# Redesigning a minibinder for a Paenibacillus dihydrofolate reductase

The target was dihydrofolate reductase, an enzyme of folate metabolism, from an unclassified Paenibacillus.

Target sequence: MITMIACMDRDRLIGRGNDLPWKLPEDMSYFKERTMGKTVLMGRKTFESFGSRPLKNRRNVILTRDAGFTPEGAETVHSLDEALQLEPAGEELMVIGGEQIYELLLPHADCLLLTEIDASFGGGDAFFPSFREEEWRLADSYPGKGDEKLGVAYRFNRYERVKD

The site consisted mostly of target loops, around D19–K23, T64–G68, G122–D125 and E148–G151, plus a helical patch at R44–S49. The binder had 92 residues and met it with two helices.

Starting binder: HPLSLEERQAIYRALVAEQIPVIAALNRLYDRIDEIGYLITQIEAAEAAAGGPSEESERRKRALEEERAEVKRKVARLQFIRDFIRELQDAL

The predicted pose of the binder on its target:
């Protein structure tokens, strides 16, 4: 099963780790809880946004075309086909970004875990891909507790691919 | 004495606005690092097909490696700025 997980504003602006312009502590906890003990797949930019350090207690895999990239504590794959072979039987492959990786894996994803912030921040350069409503069902949705510092509302939404 | 909730939110959002261009600049530098790595990979594939490196292919790789090191130093400076703004956000 392939699950994509992201936090985005109303305009689908995304980021992760040190390259998210805001902090949303409840989303940081949600991300950790949903990814802990699993294989996480990311692009090189996302890995560098964590300070080029692997996420603890998760199998870290980076999709890059650079065969010479040898990150400490993480594995690399160099094609979509290699990335798709990471999906172990009966286990979840977590796609954690960035934009290019989400775009590449969206056609293969079974589930989307989206933290959707009810605000627009503007000025960003990385976005979650749009997806078709007829292909995806909102299977679960609940409000976040809110964030005092940022002053926004947000929801944790789970979308499942529509099966015939 | 302590700022009001509204004052803290306004300052926090202003710091978000300052972070956005720093992160965008970092993303462009990350893209260049990834591109350099790919270019080196292409040169190495051509070397293998040609039976080994040439003086020109080695010179090209050294130039790319030097550029990558310079770009990584720029990344480190921008990461310092981003982390400083983050510290200001954390203090609110």
């Amino acid at each position: 099963m392939i699950t994509m997980i992201a936090c985005m504003d109303r305009d689908r602006l995304i980021g992760r780790g040190n390259d998210l312009p805001w902090k949303l502590p409840e989303d940081m906890s949600y991300f950790k809880e949903r990814t802990m003990g699993k294989t996480v797949l990311m692009g090189r930019k996302t890995f560098e946004s964590f300070g080029s350090r692997p996420l603890k207690n998760r199998r870290n895999v980076i999709l890059t075309r650079d065969a010479g990239f040898t990150p400490e504590g993480a594995e690399t794959v160099h094609s979509l086909d290699e990335a798709l072979q990471l999906e172990p039987a009966g286990e979840e492959l977590m796609v954690i970004g960035g934009e290019q990786i989400y775009e590449l894996l969206l056609p293969h994803a079974d589930c989307l875990l989206l933290t959707e912030i009810d605000a627009s921040f503007g000025g960003g350069d990385a976005f979650f891909p749009s997806f078709r409503e007829e292909e995806w069902r909102l299977a679960d949705s609940y409000p976040g507790k809110g964030d005092e510092k940022l002053g926004v509302a947000y929801r944790f939404n789970r979308y499942e691919r529509v099966k015939d | 004495h302590p700022l009001s909730l509204e004052e803290r939110q306004a300052i926090y959002r202003a710091l978000v606005a300052e972070q956005i261009p720093v992160i965008a600049a970092l993303n462009r530098l990350y893209d260049r690092i990834d591109e350099i790595g790919y270019l080196i990979t292409q040169i190495e594939a051509a070397e293998a097909a040609a039976g080994g490196p040439s003086e020109e292919s080695e010179r090209r790789k050294r130039a790319l490696e030097e550029e990558r090191a310079e770009v990584k130093r720029k990344v480190a400076r921008l990461q310092f700025i981003r982390d400083f703004i983050r510290e200001l956000q954390d203090a609110l």

All structures and outcomes here were computed, and none was measured. Each step made swaps in the baseline, the best design up to that point.

## D34E, T41S, R86Y and Q89M

On binder helix 1, D34 touched target R44 and hydrogen-bonded to T64, while T41 grazed target D66–G68. On helix 2, R86 bonded to the target backbone at L20 and W22, and Q89 at P21.

With these swaps, predicted binding went up, and all four entered the baseline. Binder E34 and S41 matched their predecessors' contacts, Y86 kept the bond to target L20, and the M89 backbone bonded to target K149. No single swap could be credited.

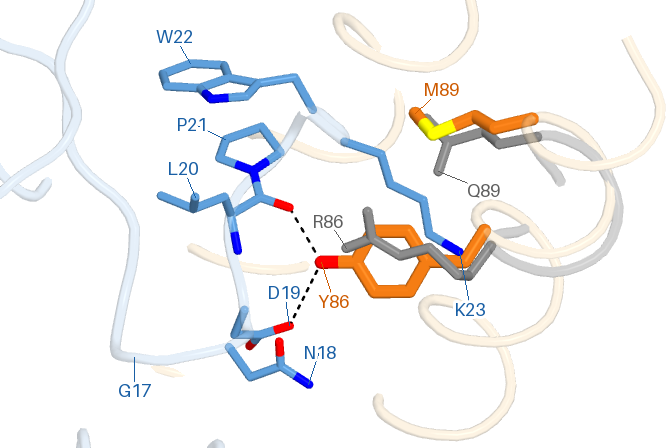
R86Y and Q89M beside target G17–K23, with old side chains gray, new ones orange and target residues blue. Here and below, any dashes link polar atoms that lie close in one sampled model; the text goes by what most predictions agree on, which may be fewer bonds.

## I23L

Binder I23, on helix 1, packed against target D19, L20 and P21.

As a variant of the baseline, I23L was predicted to bind about equally well and was not kept. Leucine held those contacts and added a backbone hydrogen bond to target R16. The two similarly sized hydrophobic residues seemed interchangeable in this background.

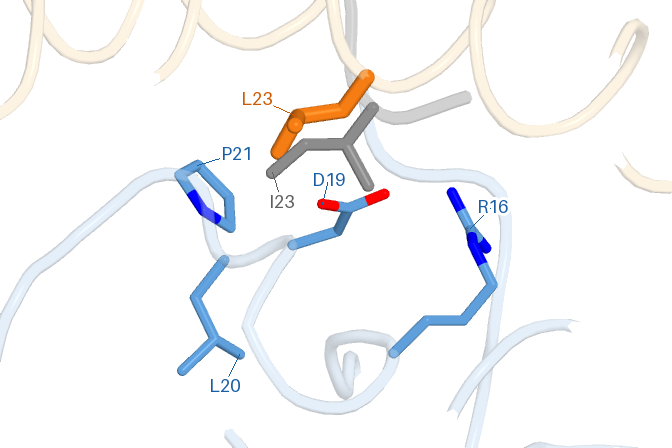
I23L with target R16, D19, L20 and P21.

## E34P

Binder E34 lay against target R44 and hydrogen-bonded to T64.

The swap reduced predicted binding and was dropped. Proline barely reached target R44 and lost the T64 bond. It probably cost both a useful acidic group and some helix regularity, since proline cannot donate a backbone hydrogen bond.

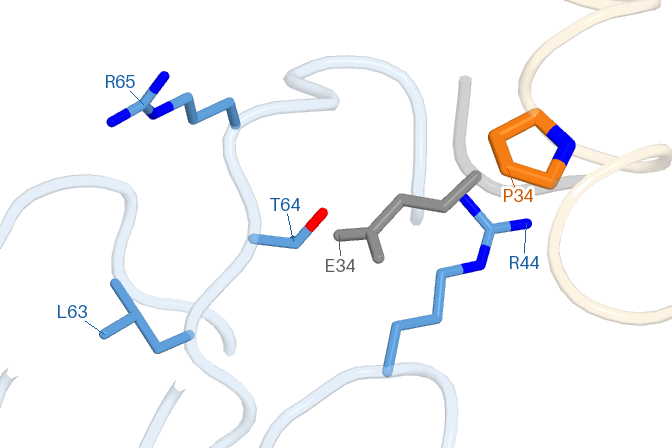
E34P with target R44 and L63–R65.

## R28W

Binder R28, on helix 1, had no steady contact with the target.

R28W looked like a non-event for predicted binding, and the baseline stood. Tryptophan found no steady partner either, suggesting that bulk added little at this position.

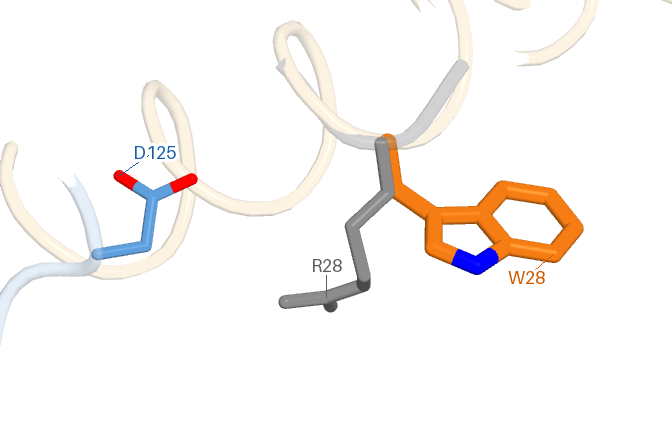
R28W with target D125.

## E34R and L92F

Binder E34 engaged target R44 and T64, and the terminal L92 brushed target K149.

The predicted effect on binding was strongly detrimental, so both were discarded. Binder R34 formed a salt bridge with target E48, but lost the T64 bond and put positive charge beside target R44. F92 still only brushed K149. Repulsion was a plausible cause, though the swaps were not separated.

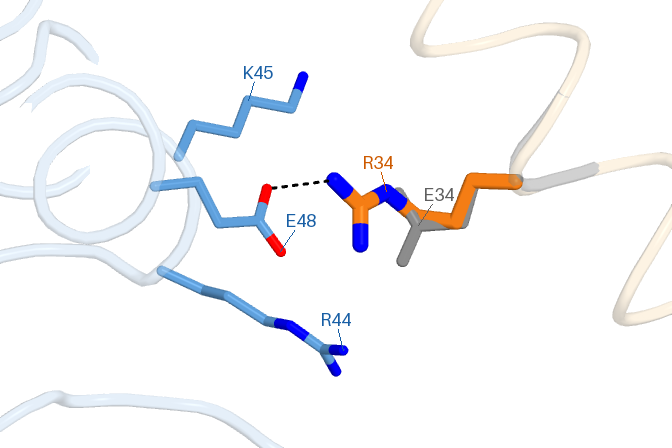
E34R with target R44, K45 and E48, the old binder overlaid on the new pose.

## I20W

Binder I20, on helix 1, rested on target P21, F121 and G123.

When I20W was modeled, the complex was stabilized, and this became the baseline. Tryptophan spread across target G15, R16, P21, G123 and G124. Glycines leave their backbone exposed, so the broad ring probably covered surface that isoleucine could not.

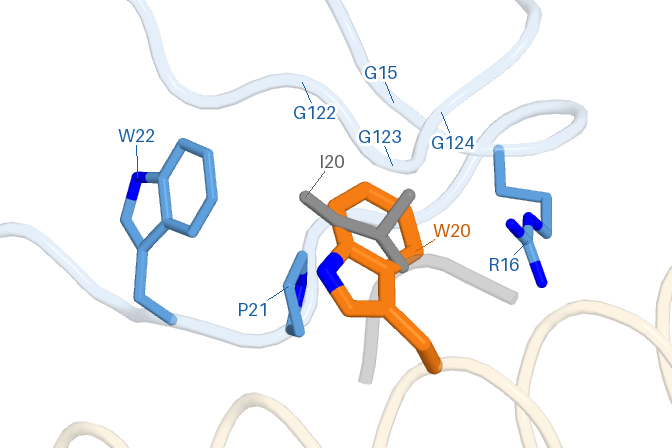
I20W with target G15, R16, P21, W22 and G122–G124.

## A24P, Y30F, E35R and D90L

Binder A24 touched target R16, and Y30 packed against target K45, E48 and S49. Binder E35 and D90 grazed target R65 and K149, respectively.

Predicted binding fell sharply, and the set was rejected. Binder P24 still touched target R16, F30 kept only E48, R35 had no steady partner, and L90 made only glancing contacts. A mid-helix proline and the missing tyrosine hydroxyl were both suspects.

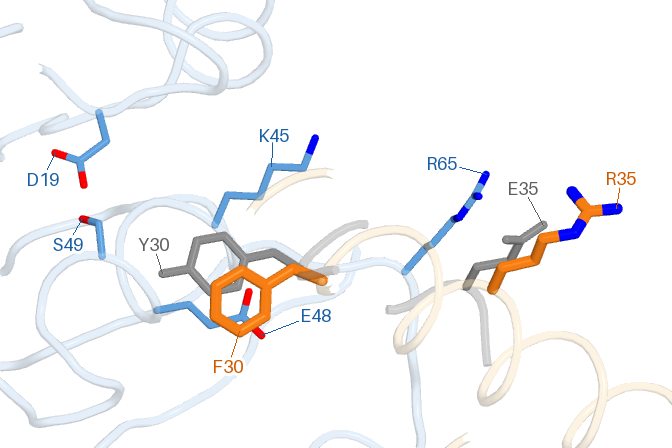
Y30F and E35R with target D19, K45, E48, S49 and R65.

## I23L and D31Q

Binder I23 now touched target R16 as well as D19–P21, and binder D31 formed a salt bridge with target K45.

This variant was predicted to be a stronger binder, and both swaps were carried forward. Binder L23 bonded through its backbone to target R16, while Q31 barely met K45. Binder W20 gained contact with target L13 and a hydrogen bond to the G122 backbone. The salt bridge was evidently dispensable. I23L had been neutral before W20 arrived, so the gain could have come from D31Q, the new context or both.

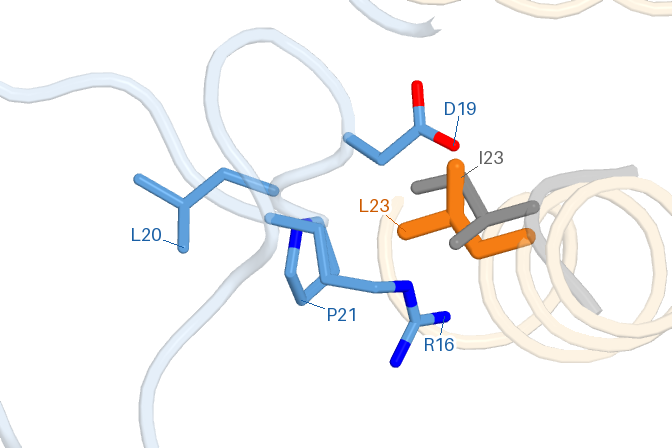
I23L with target R16 and D19–P21.

## L5I, R8I, N27T and D90N

Binder L5 packed against target E148, and R8 skimmed E148 and K149. Binder N27 touched target R16 and hydrogen-bonded to K45, while binder D90 formed a salt bridge with target K23.

These swaps greatly reduced predicted binding and were dropped. Binder I5 kept its contact, but I8, T27 and N90 only grazed the target. The lost bonds to target K45 and K23 may have mattered, as may adding three β-branched residues, which suit helices less well.

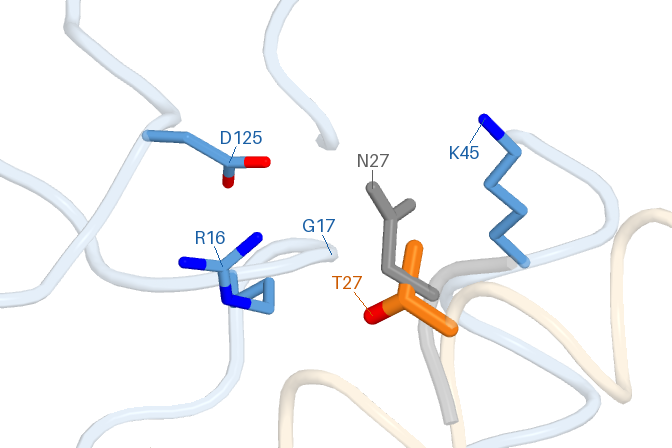
N27T with target R16, G17, K45 and D125.

## Y30V and S41R

Binder Y30 hydrogen-bonded to target D19 and packed against D19, K45, E48 and S49. Binder S41 bonded to the backbone of target G68.

The pair amounted to a large loss of predicted binding and was not kept. Binder V30 reached only target E48, while R41 traded its backbone bond for a salt bridge with target D66. Valine was probably too short to link the target's loop and helix, although arginine could have shared the blame.

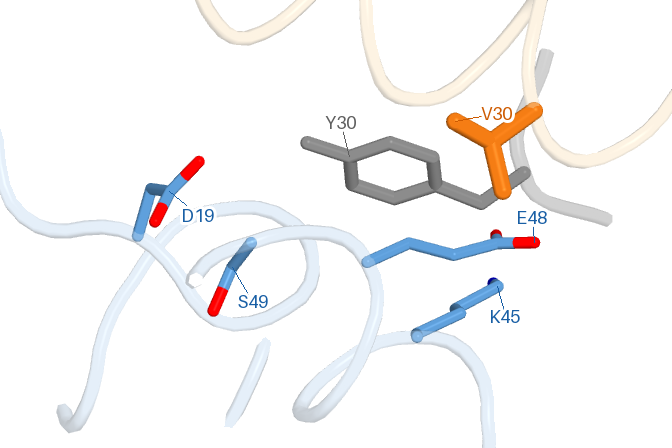
Y30V with target D19, K45, E48 and S49.

## Y12K

Binder Y12, on helix 1, hydrogen-bonded to the backbone of target K23 and packed against target K149 and L150.

The modeled effect on binding was highly detrimental, and tyrosine stayed. Lysine made no steady contact. It likely failed to replace the ring's packing, and its charge may have been unwelcome near two target lysines.

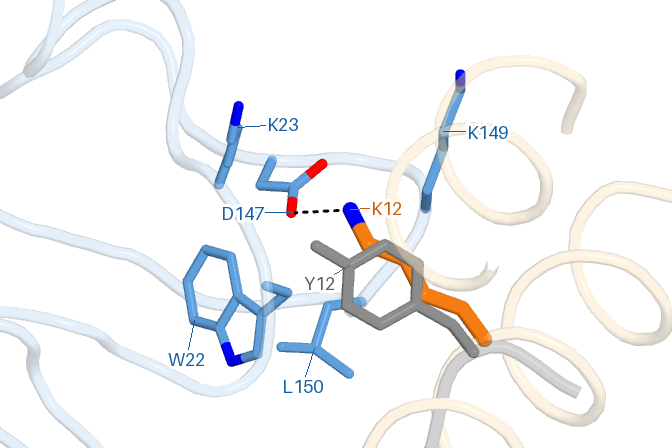
Y12K with target W22, K23, D147, K149 and L150.

## Q79N

Binder Q79, on helix 2, hydrogen-bonded to the backbone of target E48.

When Q79N was modeled, the complex was greatly destabilized, so the swap was rejected. Asparagine had no steady contact. It carries the same amide on a chain one carbon shorter, which pointed to reach as the problem.

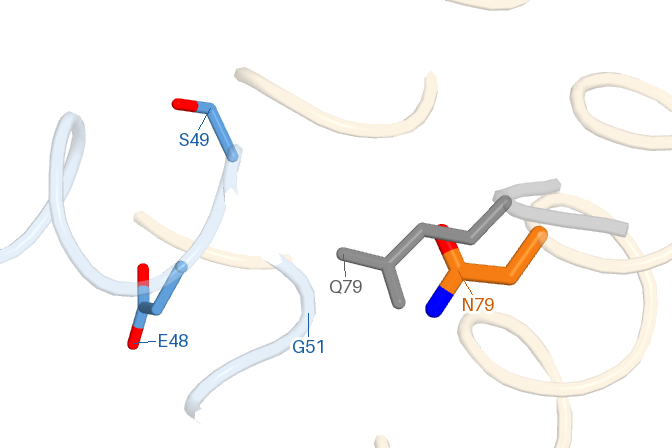
Q79N with target E48, S49 and G51.

## S41T and Y86H

Binder S41 bonded to the backbone of target G68. Binder Y86 bonded to the backbone of target N18 and L20 and packed against L20 and K23.

Predicted binding was far down on the baseline, and neither swap was retained. Binder T41 merely brushed target D66–G68, and H86 kept only the K23 packing. Histidine may have been too short for the loop backbone, but its share of the loss was not isolated.

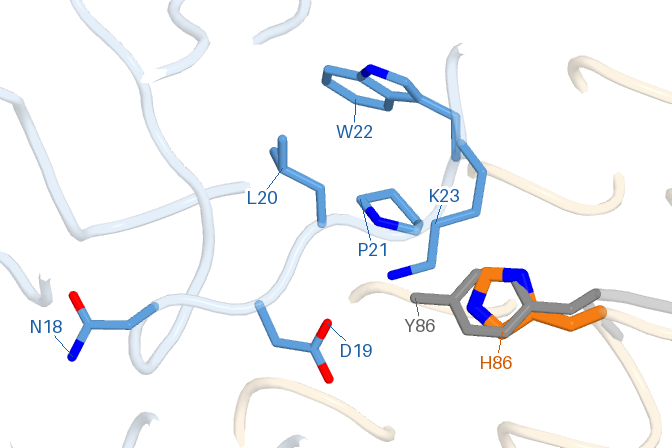
Y86H with target N18–K23.

## Y30F and M89I

Binder Y30 linked target D19 to K45, E48 and S49, and the backbone of binder M89 bonded to target K149.

This variant was predicted to be a much weaker binder and was set aside. It could not be placed reliably on the target, so contacts offered no explanation. Phenylalanine lacks the hydroxyl needed for the D19 bond, but either swap could have been responsible.

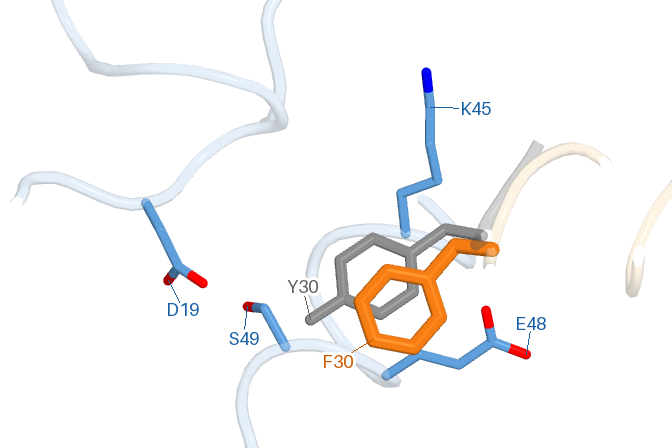
Y30F with target D19, K45, E48 and S49.

## W20I

Binder W20 covered target L13, P21, W22 and G122–G124 and hydrogen-bonded to the G122 backbone.

Restoring isoleucine cut predicted binding steeply, so tryptophan remained. Binder I20 touched just target P21, F121 and G123, and binder Y30 lost its hold on target D19. This supported the idea that the site suited a broad ring, with the indole NH as a likely hydrogen-bond donor.

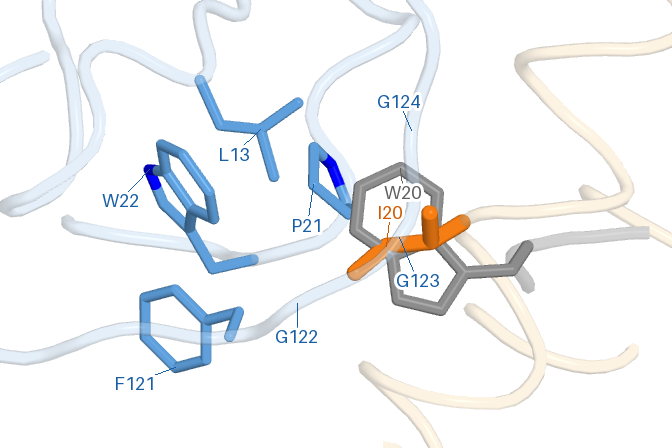
W20I with target L13, P21, W22 and F121–G124.

## Y12I

Binder Y12 joined the backbone of target K23 to target K149 and L150.

Y12I came out as a loss for predicted binding and was dropped. Isoleucine barely reached target K149 and L150 and could not bond to K23. The loss was milder than with lysine, suggesting that a hydrophobic residue was more tolerable but lacked tyrosine's length and hydroxyl.

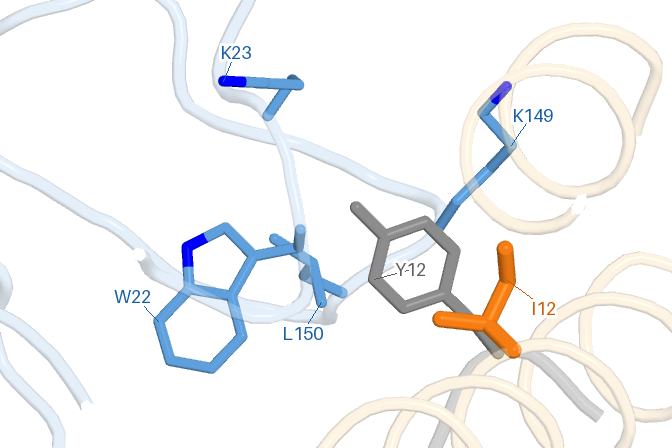
Y12I with target W22, K23, K149 and L150.

## M89F

Binder M89, on helix 2, hydrogen-bonded through its backbone to target K149.

The computed effect on binding was detrimental, and methionine stayed. Phenylalanine kept that bond and added packing against target W22 and K23, while binder W20 lost touch with W22. The rigid ring may have disturbed that neighboring contact, though the cause was unclear.

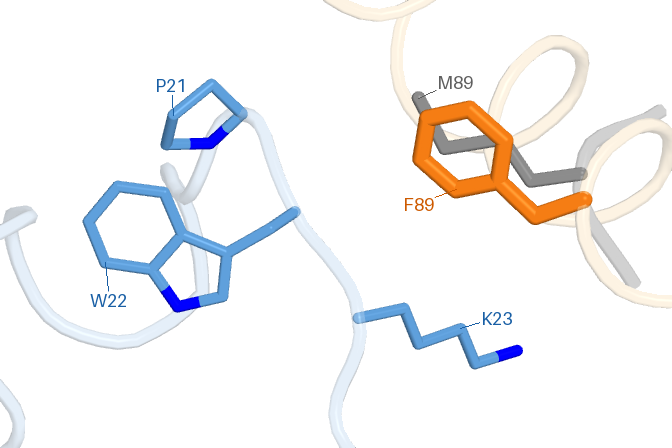
M89F with target P21, W22 and K23.

## The resulting design and what the target favored

The best design carried I20W, I23L, D31Q, D34E, T41S, R86Y and Q89M. It was predicted to bind far better than the starting binder, with a confidently modeled interface.

Final binder: HPLSLEERQAIYRALVAEQWPVLAALNRLYQRIEEIGYLISQIEAAEAAAGGPSEESERRKRALEEERAEVKRKVARLQFIRDFIYELMDAL

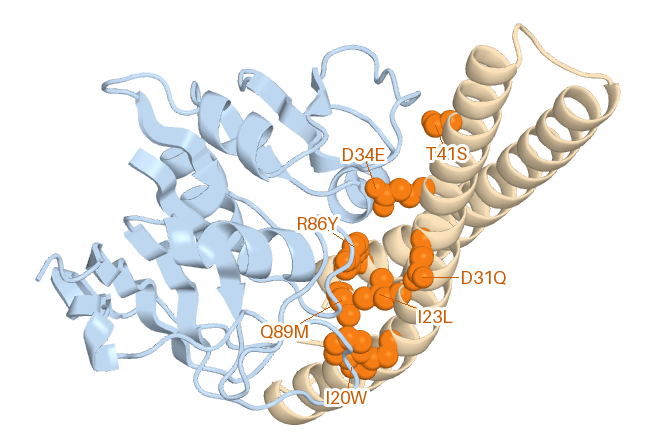
The whole final complex, with the target pale blue, the binder pale orange and side chains differing from the start as orange spheres.

The predictions favored side chains that reached into the target's loops and bonded to exposed backbone. Single swaps gave the clearest support for binder tryptophan at 20 against target P21 and G122–G124, tyrosine at 12 between target K23 and K149–L150, and glutamine at 79 reaching target E48.

They also favored glutamate over proline at binder 34, beside target R44 and T64, and flexible methionine over phenylalanine at 89. Binder 23 accommodated an aliphatic residue against target D19–P21. Support for binder Y30, Y86, N27, S41 and D90, all making polar contacts, came only from combined swaps.

The predictions argued against shortening these anchors, putting proline in helix 1, or placing positive charge at binder 12 and probably 34. Extra bulk at binder 28 brought no predicted benefit, and a new salt bridge did not guarantee one.